# Nanobody design review: exopolysaccharide biosynthesis O-acetyltransferase

The starting design is a 116-residue nanobody that sits against loops and strands of an exopolysaccharide biosynthesis O-acetyltransferase from Bacteroidota, using all three CDRs and part of its framework. All structures here are computer models, and the binding effects are predicted from them rather than measured.

Target sequence, possibly a single domain: MRKLLWNFLSKIYPLFLRKRYRMNIGKNVIISYKARLDKSINPSGIYIGDNTWILANSLILAHDHLRSLKLDTHIGSNCLIGVDSIIMPGITIGNHVVVGAGAIVTKNIKSNCIVAGNPAKVIKEGVKLNDKGQLINEII

Starting nanobody: EVQLVESGGGQVETGGSLRLSCQASGSGVERYVLAWFRQRPGKEREFVATIFPEDNSTTYGSSVKGRFTISRDNAKSTVYLQMNSLKPEDTAVYYCYANLDRYQSWGQGTQVTVSS

Backbone model:
Amino acid sequence: MRKLLWNFLSKIYPLFLRKRYRMNIGKNVIISYKARLDKSINPSGIYIGDNTWILANSLILAHDHLRSLKLDTHIGSNCLIGVDSIIMPGITIGNHVVVGAGAIVTKNIKSNCIVAGNPAKVIKEGVKLNDKGQLINEII
Amino acid sequence: EVQLVESGGGQVETGGSLRLSCQASGSGVERYVLAWFRQRPGKEREFVATIFPEDNSTTYGSSVKGRFTISRDNAKSTVYLQMNSLKPEDTAVYYCYANLDRYQSWGQGTQVTVSS
């Protein structure tokens, strides 16, 4: 029951973000209602590709307050943005990327890899994810 | 720090092809993520294609995958967008984009118009 409610809310929240904040969110995106995205300064500078999952307490930044800059942040398709992770402003992430729980992403991340740590570093390459944020065993 | 100038836009009939070019000036262009975005009439800017510097891996928006190809020539500091099988809904201003982590640059855009 709680899992069904979470799935429903996490599917509706992207629609709300698109409509209210003009975020560029693709199809079949799951965003935890506990995730924190830049809603005030540069919400229209957030891009999230199809089938990507944004998990609880992740932080997706799209502005650099110190320099008063709006820096667009792009997350590709079929990614998993792990719980409690931080995507720094202006970062571009490719497709099929796992950002591990608690990772701090300070540099662009190419497609088909898993990153972890602070600062986040590639720990595995050649990965793919399905449309449910799960690794596919084809390339491991 | 990197300056971008697009070219190759124009008018083409449905089913036709165009090749866009973007000349980048500045040092270290070979380390940048390069991309194309577009803004269709009355719509928000949307992602088209990205090419990464290390391995030239590419990503594509769902509406253009299989029809558009991004490529780069580091010797000429140029990124290309080959657009095939064009449709009226591809009509947009196309923007070149360069990203080195905390630094982003946008071109001024080039118009592509696809007539039926």

Numbering is sequential along each chain and follows no antibody scheme. In CDR2, Phe52 lies against target Thr92, Gly94, Ile109 and Lys110, while Thr59 meets target Gly94 and Asn95. In CDR1, Val33 rests on target Asn108.

In CDR3, Asn99 hydrogen-bonds to target Thr92, Asn108 and the Gly90 backbone. Binder Asp101 contacts target Lys107 and bonds to the Asn108 backbone, and binder Gln104 contacts target Leu71 and bonds to the Asp72 backbone. From the framework, Phe37 meets target Tyr47 and His74, and Glu44 forms a salt bridge with target Arg22.

This design is the first reference, meaning the best design so far, on which each variant is built and against which it is judged.

## 1. Arg31Lys, Leu34Tyr, Asn56Gly, Arg102Tyr

The predicted effect is strongly negative. Of the replaced residues, only Arg102 reaches the target, grazing its Arg67 and Leu71. The variant cannot be placed reliably, and such faint original contacts do not explain why.

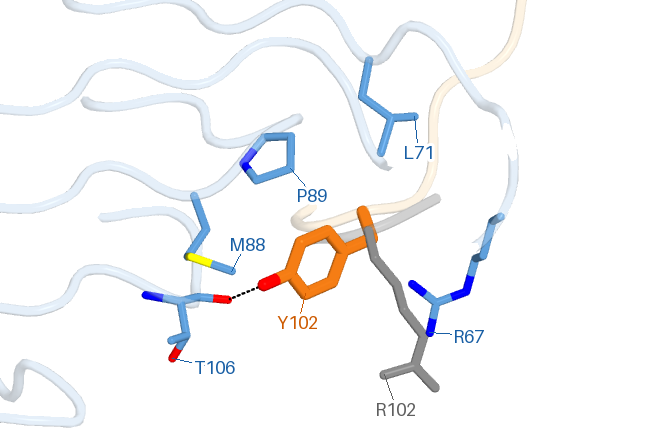
Arg102Tyr, with the old side chain in gray, the new one in orange, and target residues including Arg67, Leu71 and Pro89 in blue. The close-ups each come from a single predicted structure, whose polar contacts are dashed; the text goes by what most predictions agree on, which may be fewer bonds.

## 2. Phe52Leu, Asp55Asn, Asn99Arg, Asp101His

This variant is far less likely to bind, by the model. It removes the binder's aromatic ring beside target Ile109 and replaces CDR3 side chains that bond to the target backbone at Gly90 and Asn108. No dependable pose emerges. Arginine may be too long to reproduce the bonds of Asn99, but no single substitution can be blamed.

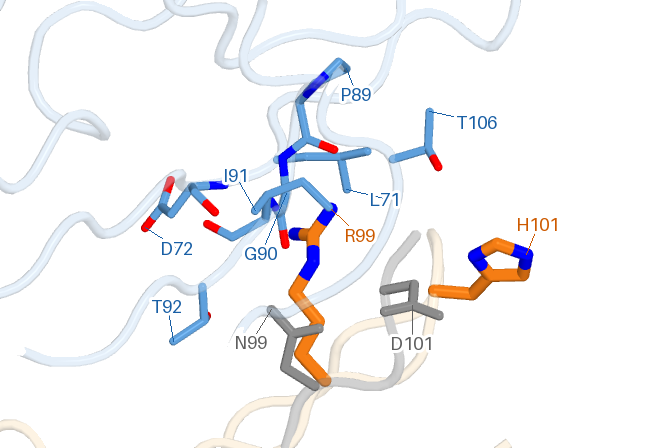
Asn99Arg and Asp101His overlaid on the reference pose, near target Gly90, Ile91 and Thr92.

## 3. Val33Ser, Thr59Tyr, Leu100Gln, Gln104Trp

Predicted binding is greatly reduced, and the nanobody's position becomes uncertain. Tryptophan lacks the amide with which binder Gln104 bonds to the target's Asp72 backbone. Serine offers target Asn108 less surface than valine, and tyrosine may crowd target Gly94 and Asn95. Any of these could contribute.

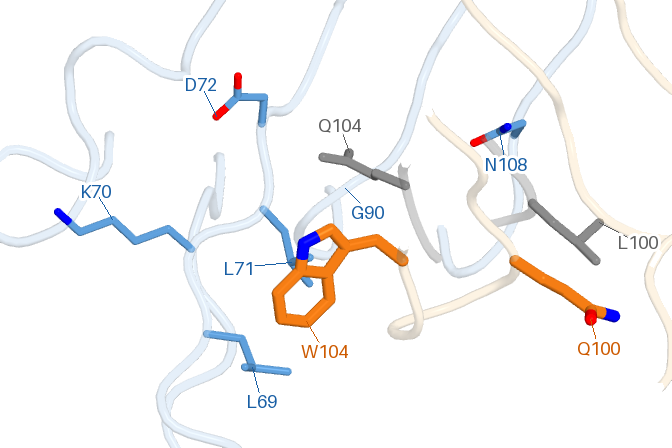
Gln104Trp and Leu100Gln with target Leu71, Asp72 and Asn108.

## 4. Phe52Arg, Tyr97Leu

Together these substitutions are predicted to weaken binding sharply. In the reference, binder Tyr97 only skims target Asp72, His74 and Thr92, whereas Phe52 is well seated. A positive charge in place of that ring, next to target Lys110, is a plausible problem, though there is no trustworthy pose to confirm it.

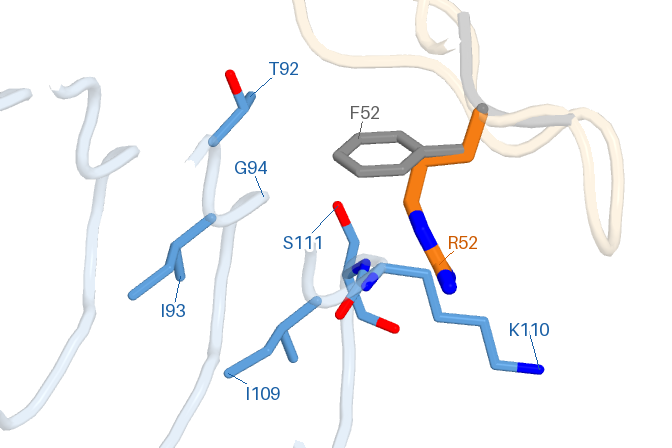
Phe52Arg overlaid on the reference pose, among target Thr92, Gly94, Ile109 and Lys110.

## 5. Asn56Gly, Arg102Phe, Tyr103Val, Gln104Val

The modelled interaction gets much weaker, with no clear binding arrangement. A stretch of CDR3 turns hydrophobic, and the valine side chain cannot replace the hydrogen bond from Gln104 to target Asp72. That loss may matter, since the other replaced residues have little or no contact with the target.

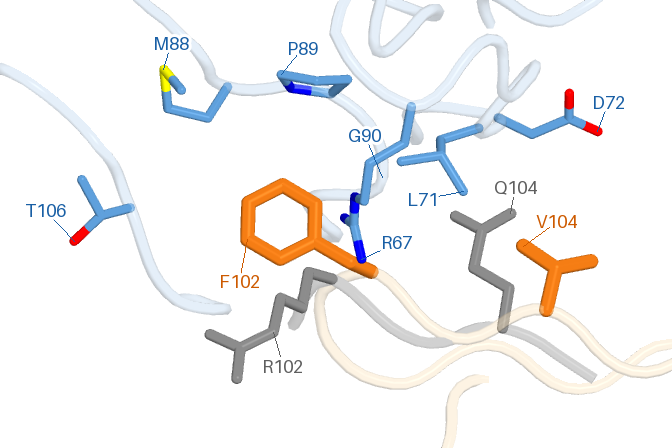
Arg102Phe and Gln104Val beside target Arg67, Leu71 and Asp72.

## 6. Phe52Gly, Ser57Leu, Asn99Tyr, Asp101Asn

This combination has a large negative predicted effect. Glycine removes the whole side chain that lies between target Thr92 and Ile109, while tyrosine puts a bulky ring where binder Asn99 bonds to target Gly90, Thr92 and Asn108. The model finds no convincing placement, perhaps because CDR2 and CDR3 lose their footing together.

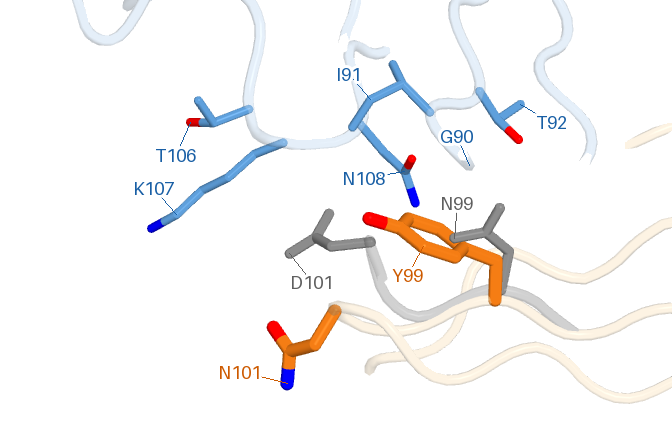
Asp101Asn and Asn99Tyr overlaid on the reference pose, with target Gly90, Thr92, Lys107 and Asn108.

## 7. Asp55Glu, Thr59Ile

By the model, binding becomes much less likely. Binder Asp55 only brushes target Lys110, and glutamate keeps its charge. Isoleucine trades the hydroxyl of Thr59 for a larger hydrocarbon group, which may suit the polar surface at target Gly94 and Asn95 poorly. With the pose unresolved, this remains an inference.

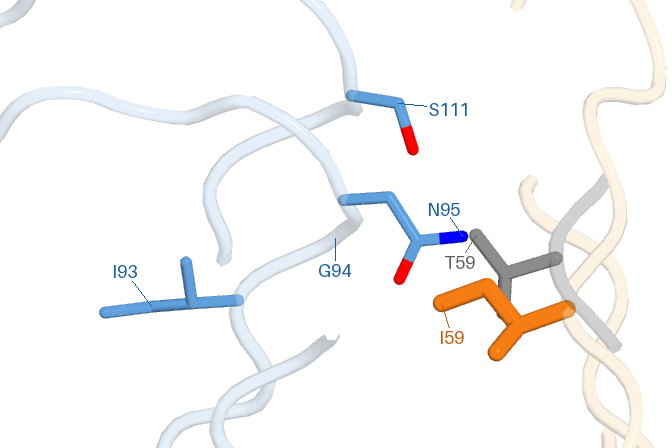
Thr59Ile next to target Gly94 and Asn95.

## 8. Arg31Lys, Tyr103Ile

Predicted binding is essentially unchanged. Binder position 31 makes no lasting contact either way, and isoleucine gives up only a glancing touch on target Arg67. Elsewhere, binder Thr59 loses contact with target Gly94, and binder Arg102 comes close to the like-charged target Arg67. The pair appears tolerated but is not carried forward, so the starting design remains the reference.

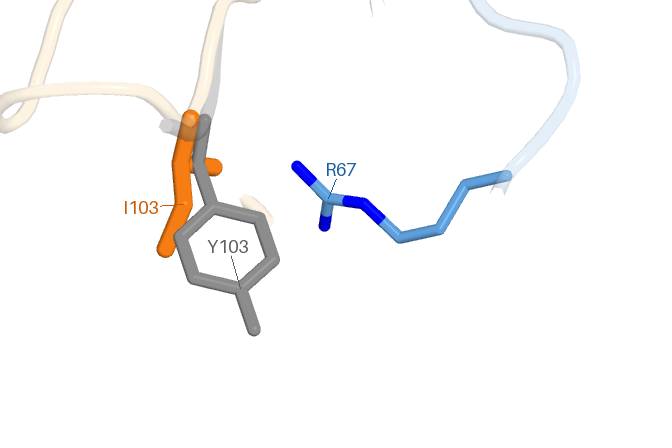
Tyr103Ile with target Arg67.

## 9. Val33Phe, Phe52Trp

These substitutions reduce predicted binding by a wide margin. Both enlarge side chains that already meet the target, Val33 at target Asn108 and Phe52 around target Gly94 and Ile109. Overcrowding is a reasonable guess, but the modelled complex is too uncertain to locate a clash.

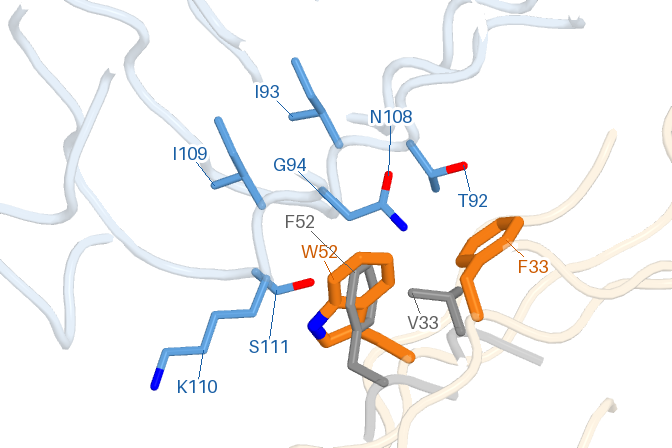
Phe52Trp and Val33Phe with target Thr92, Gly94, Asn108 and Ile109.

## 10. Ser57Pro, Thr59Asn, Tyr97Trp, Arg102Tyr

A much weaker modelled interaction results, without a reliable pose. Among the replaced residues, only Thr59 sits firmly on the target, at its Gly94 and Asn95. Asparagine changes that fit, proline could distort CDR2, and tryptophan adds bulk near target His74. Their effects cannot be separated.

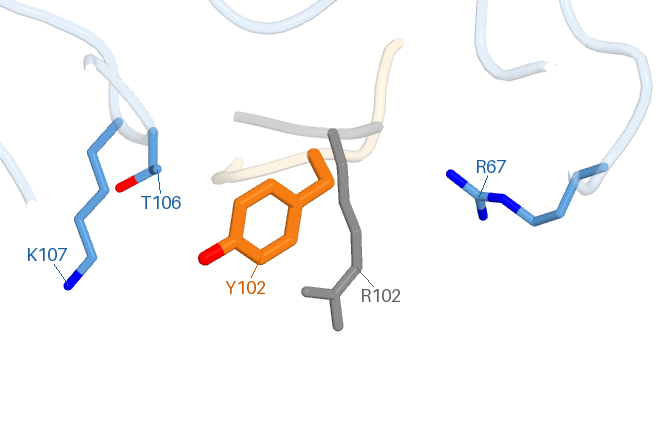
Arg102Tyr overlaid on the reference pose, near target Arg67, Thr106 and Lys107.

## 11. Phe52Leu, Thr59His

The predicted effect of this pair is heavily negative. Both original residues contact target Gly94, so the variant alters much of CDR2's footprint, and its placement is unclear. Leucine is hydrophobic but lacks phenylalanine's flat face, and histidine may be too large for threonine's site.

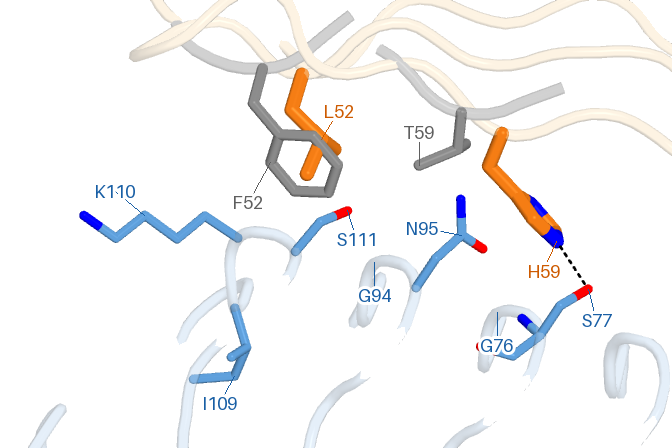
Phe52Leu and Thr59His with target Gly94, Asn95, Ile109 and Lys110.

## 12. Thr58Ser, Asp101Gln

Predicted binding is improved, and this variant becomes the reference. Binder Gln101 gives up aspartate's hydrogen bond to the target's Asn108 backbone but lies against target Ile91 and Asn108 as well as Lys107. The longer, neutral side chain plausibly covers this patch better. Position 58 has no persistent contact before or after, although an indirect contribution is possible.

Elsewhere, binder Phe37 loses contact with target His74, and binder Arg102 settles against target Arg67, bringing positive charges together.

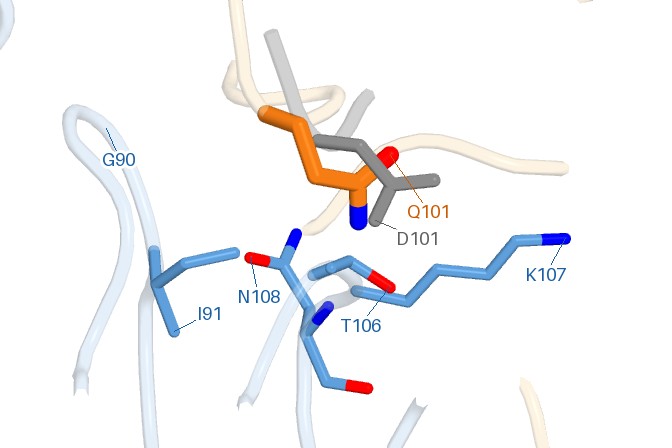
Asp101Gln with target Ile91, Lys107 and Asn108.

## 13. Phe52Met, Leu100Phe

Against the new reference, this variant is predicted to weaken binding severely. Flexible methionine may not reproduce the ring's fit against target Thr92, Gly94, Ile109 and Lys110. Binder Leu100 hardly reaches target Asn108, but phenylalanine there could reshape CDR3. No credible pose is available to distinguish these explanations.

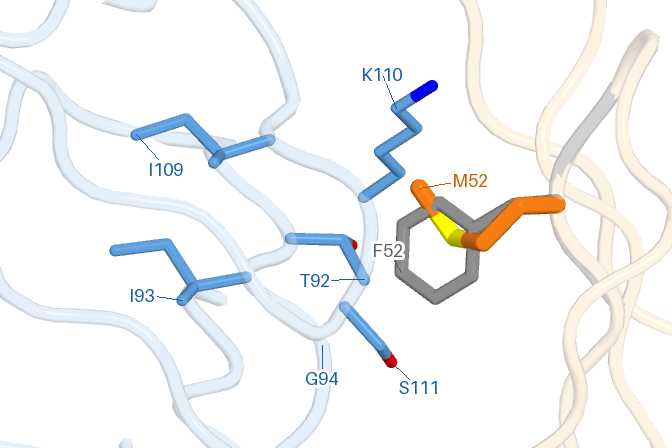
Phe52Met overlaid on the reference pose, among target Thr92, Gly94, Ile109 and Lys110.

## 14. Phe52Leu, Arg102Lys

The modelled interaction gets far weaker, and the binding geometry is unresolved. Lysine keeps a positive charge at the position facing target Arg67, while leucine removes the ring beside target Ile109. Phe52Leu also appears in variants 2 and 11, making it the likelier cause, though it is never tested alone.

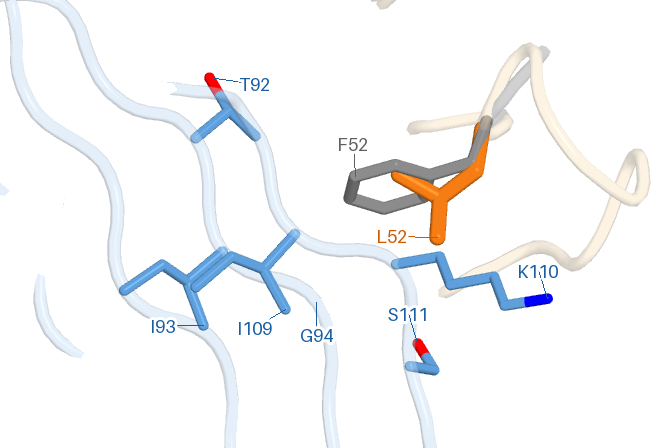
Phe52Leu overlaid on the reference pose, with target Thr92, Gly94, Ile109 and Lys110.

## 15. Arg31Lys, Leu34Tyr, Tyr97Phe, Arg102Gln

This set is predicted to strengthen binding greatly, and all four substitutions join Ser58 and Gln101 in the reference. Where binder Arg102 presses against the like-charged target Arg67, neutral Gln102 lightly touches target Arg67, Leu69 and Leu71. Relief of repulsion is a plausible part of the gain. Binder Phe97 drops tyrosine's faint contact with target Asp72, positions 31 and 34 make no sustained contact, and binder Asn99 loses its side-chain bond to target Asn108.

Removing the charge is not sufficient, however. Variant 1 also does so, with tyrosine, and shares Lys31 and Tyr34, yet fares far worse. Glutamine's size and polarity, or the other differences between these designs, probably matter too.

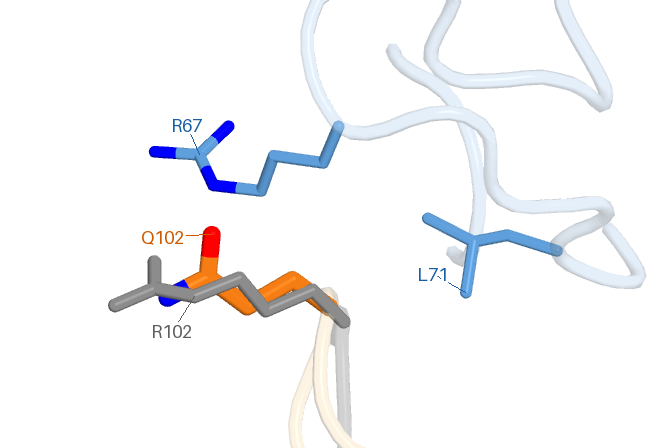
Arg102Gln beside target Arg67 and Leu71.

## 16. Ser58Thr, Phe97Tyr, Gln101Asp, Gln102Gly

Predicted binding is much reduced, so the reference stands. Three substitutions restore starting residues. Binder Gln101, which in the reference also hydrogen-bonds to target Asn108, gives way to an aspartate that bonds to that residue's backbone but no longer covers target Ile91. Binder Gly102 only skims target Leu71, Pro89 and Gly90, and may loosen CDR3.

Binder Thr58 grazes target Asn95, binder Tyr97 makes no stable contact, and binder Asn99 regains its bond to target Asn108, evidently without compensating. The result fits a preference for glutamine at 101 and 102 but isolates neither.

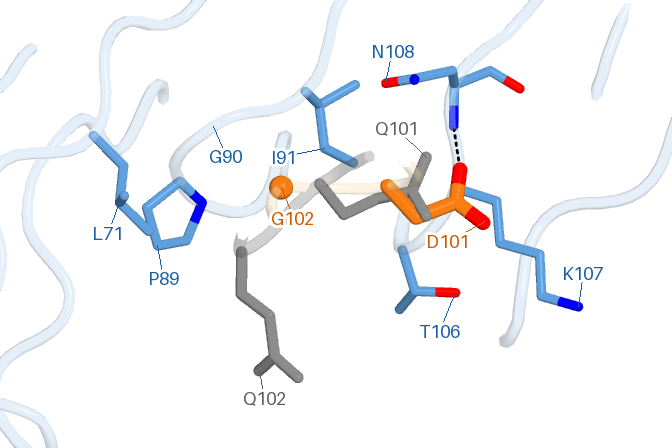
Gln101Asp and Gln102Gly with target Leu71, Ile91, Lys107 and Asn108.

## The best design and what the target favors

Variant 15 is the best overall, carrying Arg31Lys, Leu34Tyr, Thr58Ser, Tyr97Phe, Asp101Gln and Arg102Gln. Its predicted binding is far better than that of the starting design, and the modelled interface is moderately confident.

Final nanobody: EVQLVESGGGQVETGGSLRLSCQASGSGVEKYVYAWFRQRPGKEREFVATIFPEDNSSTYGSSVKGRFTISRDNAKSTVYLQMNSLKPEDTAVYYCFANLQQYQSWGQGTQVTVSS

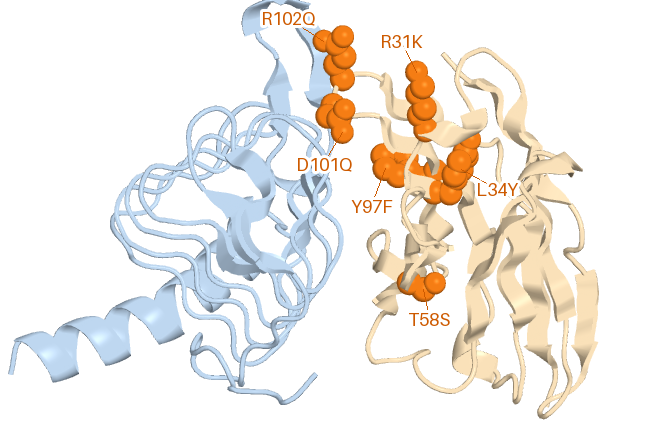
The whole final complex, with the target in pale blue, the binder in pale orange, and side chains that differ from the start as orange spheres.

The predictions favor a CDR3 that meets the target with neutral amides. Binder Asn99 bonds to target Thr92 and the Gly90 backbone, and uses its own backbone to reach target Asn108. Binder Gln101 spans target Ile91, Lys107 and Asn108, while binder Gln104 rests on target Leu71 and bonds to the target backbone at Asp72 and Gly90. Facing target Arg67, glutamine is the best-supported choice at binder position 102.

Around this loop, the predictions favor keeping the binder's existing fit: Phe52 on the target's Thr92, Gly94, Ile109 and Lys110 patch, small polar Thr59 by target Asn95, and compact Val33 on target Asn108. The framework adds aromatic contacts, Phe37 with target Tyr47 and Phe47 with target His74, and the salt bridge from Glu44 to target Arg22, though no variant tests these.

The predictions argue against replacing binder Val33, Phe52, Thr59, Asn99 or Gln104, since every variant that does so fares far worse. More tentatively, they disfavor a positive charge, an aromatic ring or glycine at 102, while positions 31 and 103 show some latitude. Because every variant combines substitutions, these preferences are inferred from patterns rather than established one residue at a time.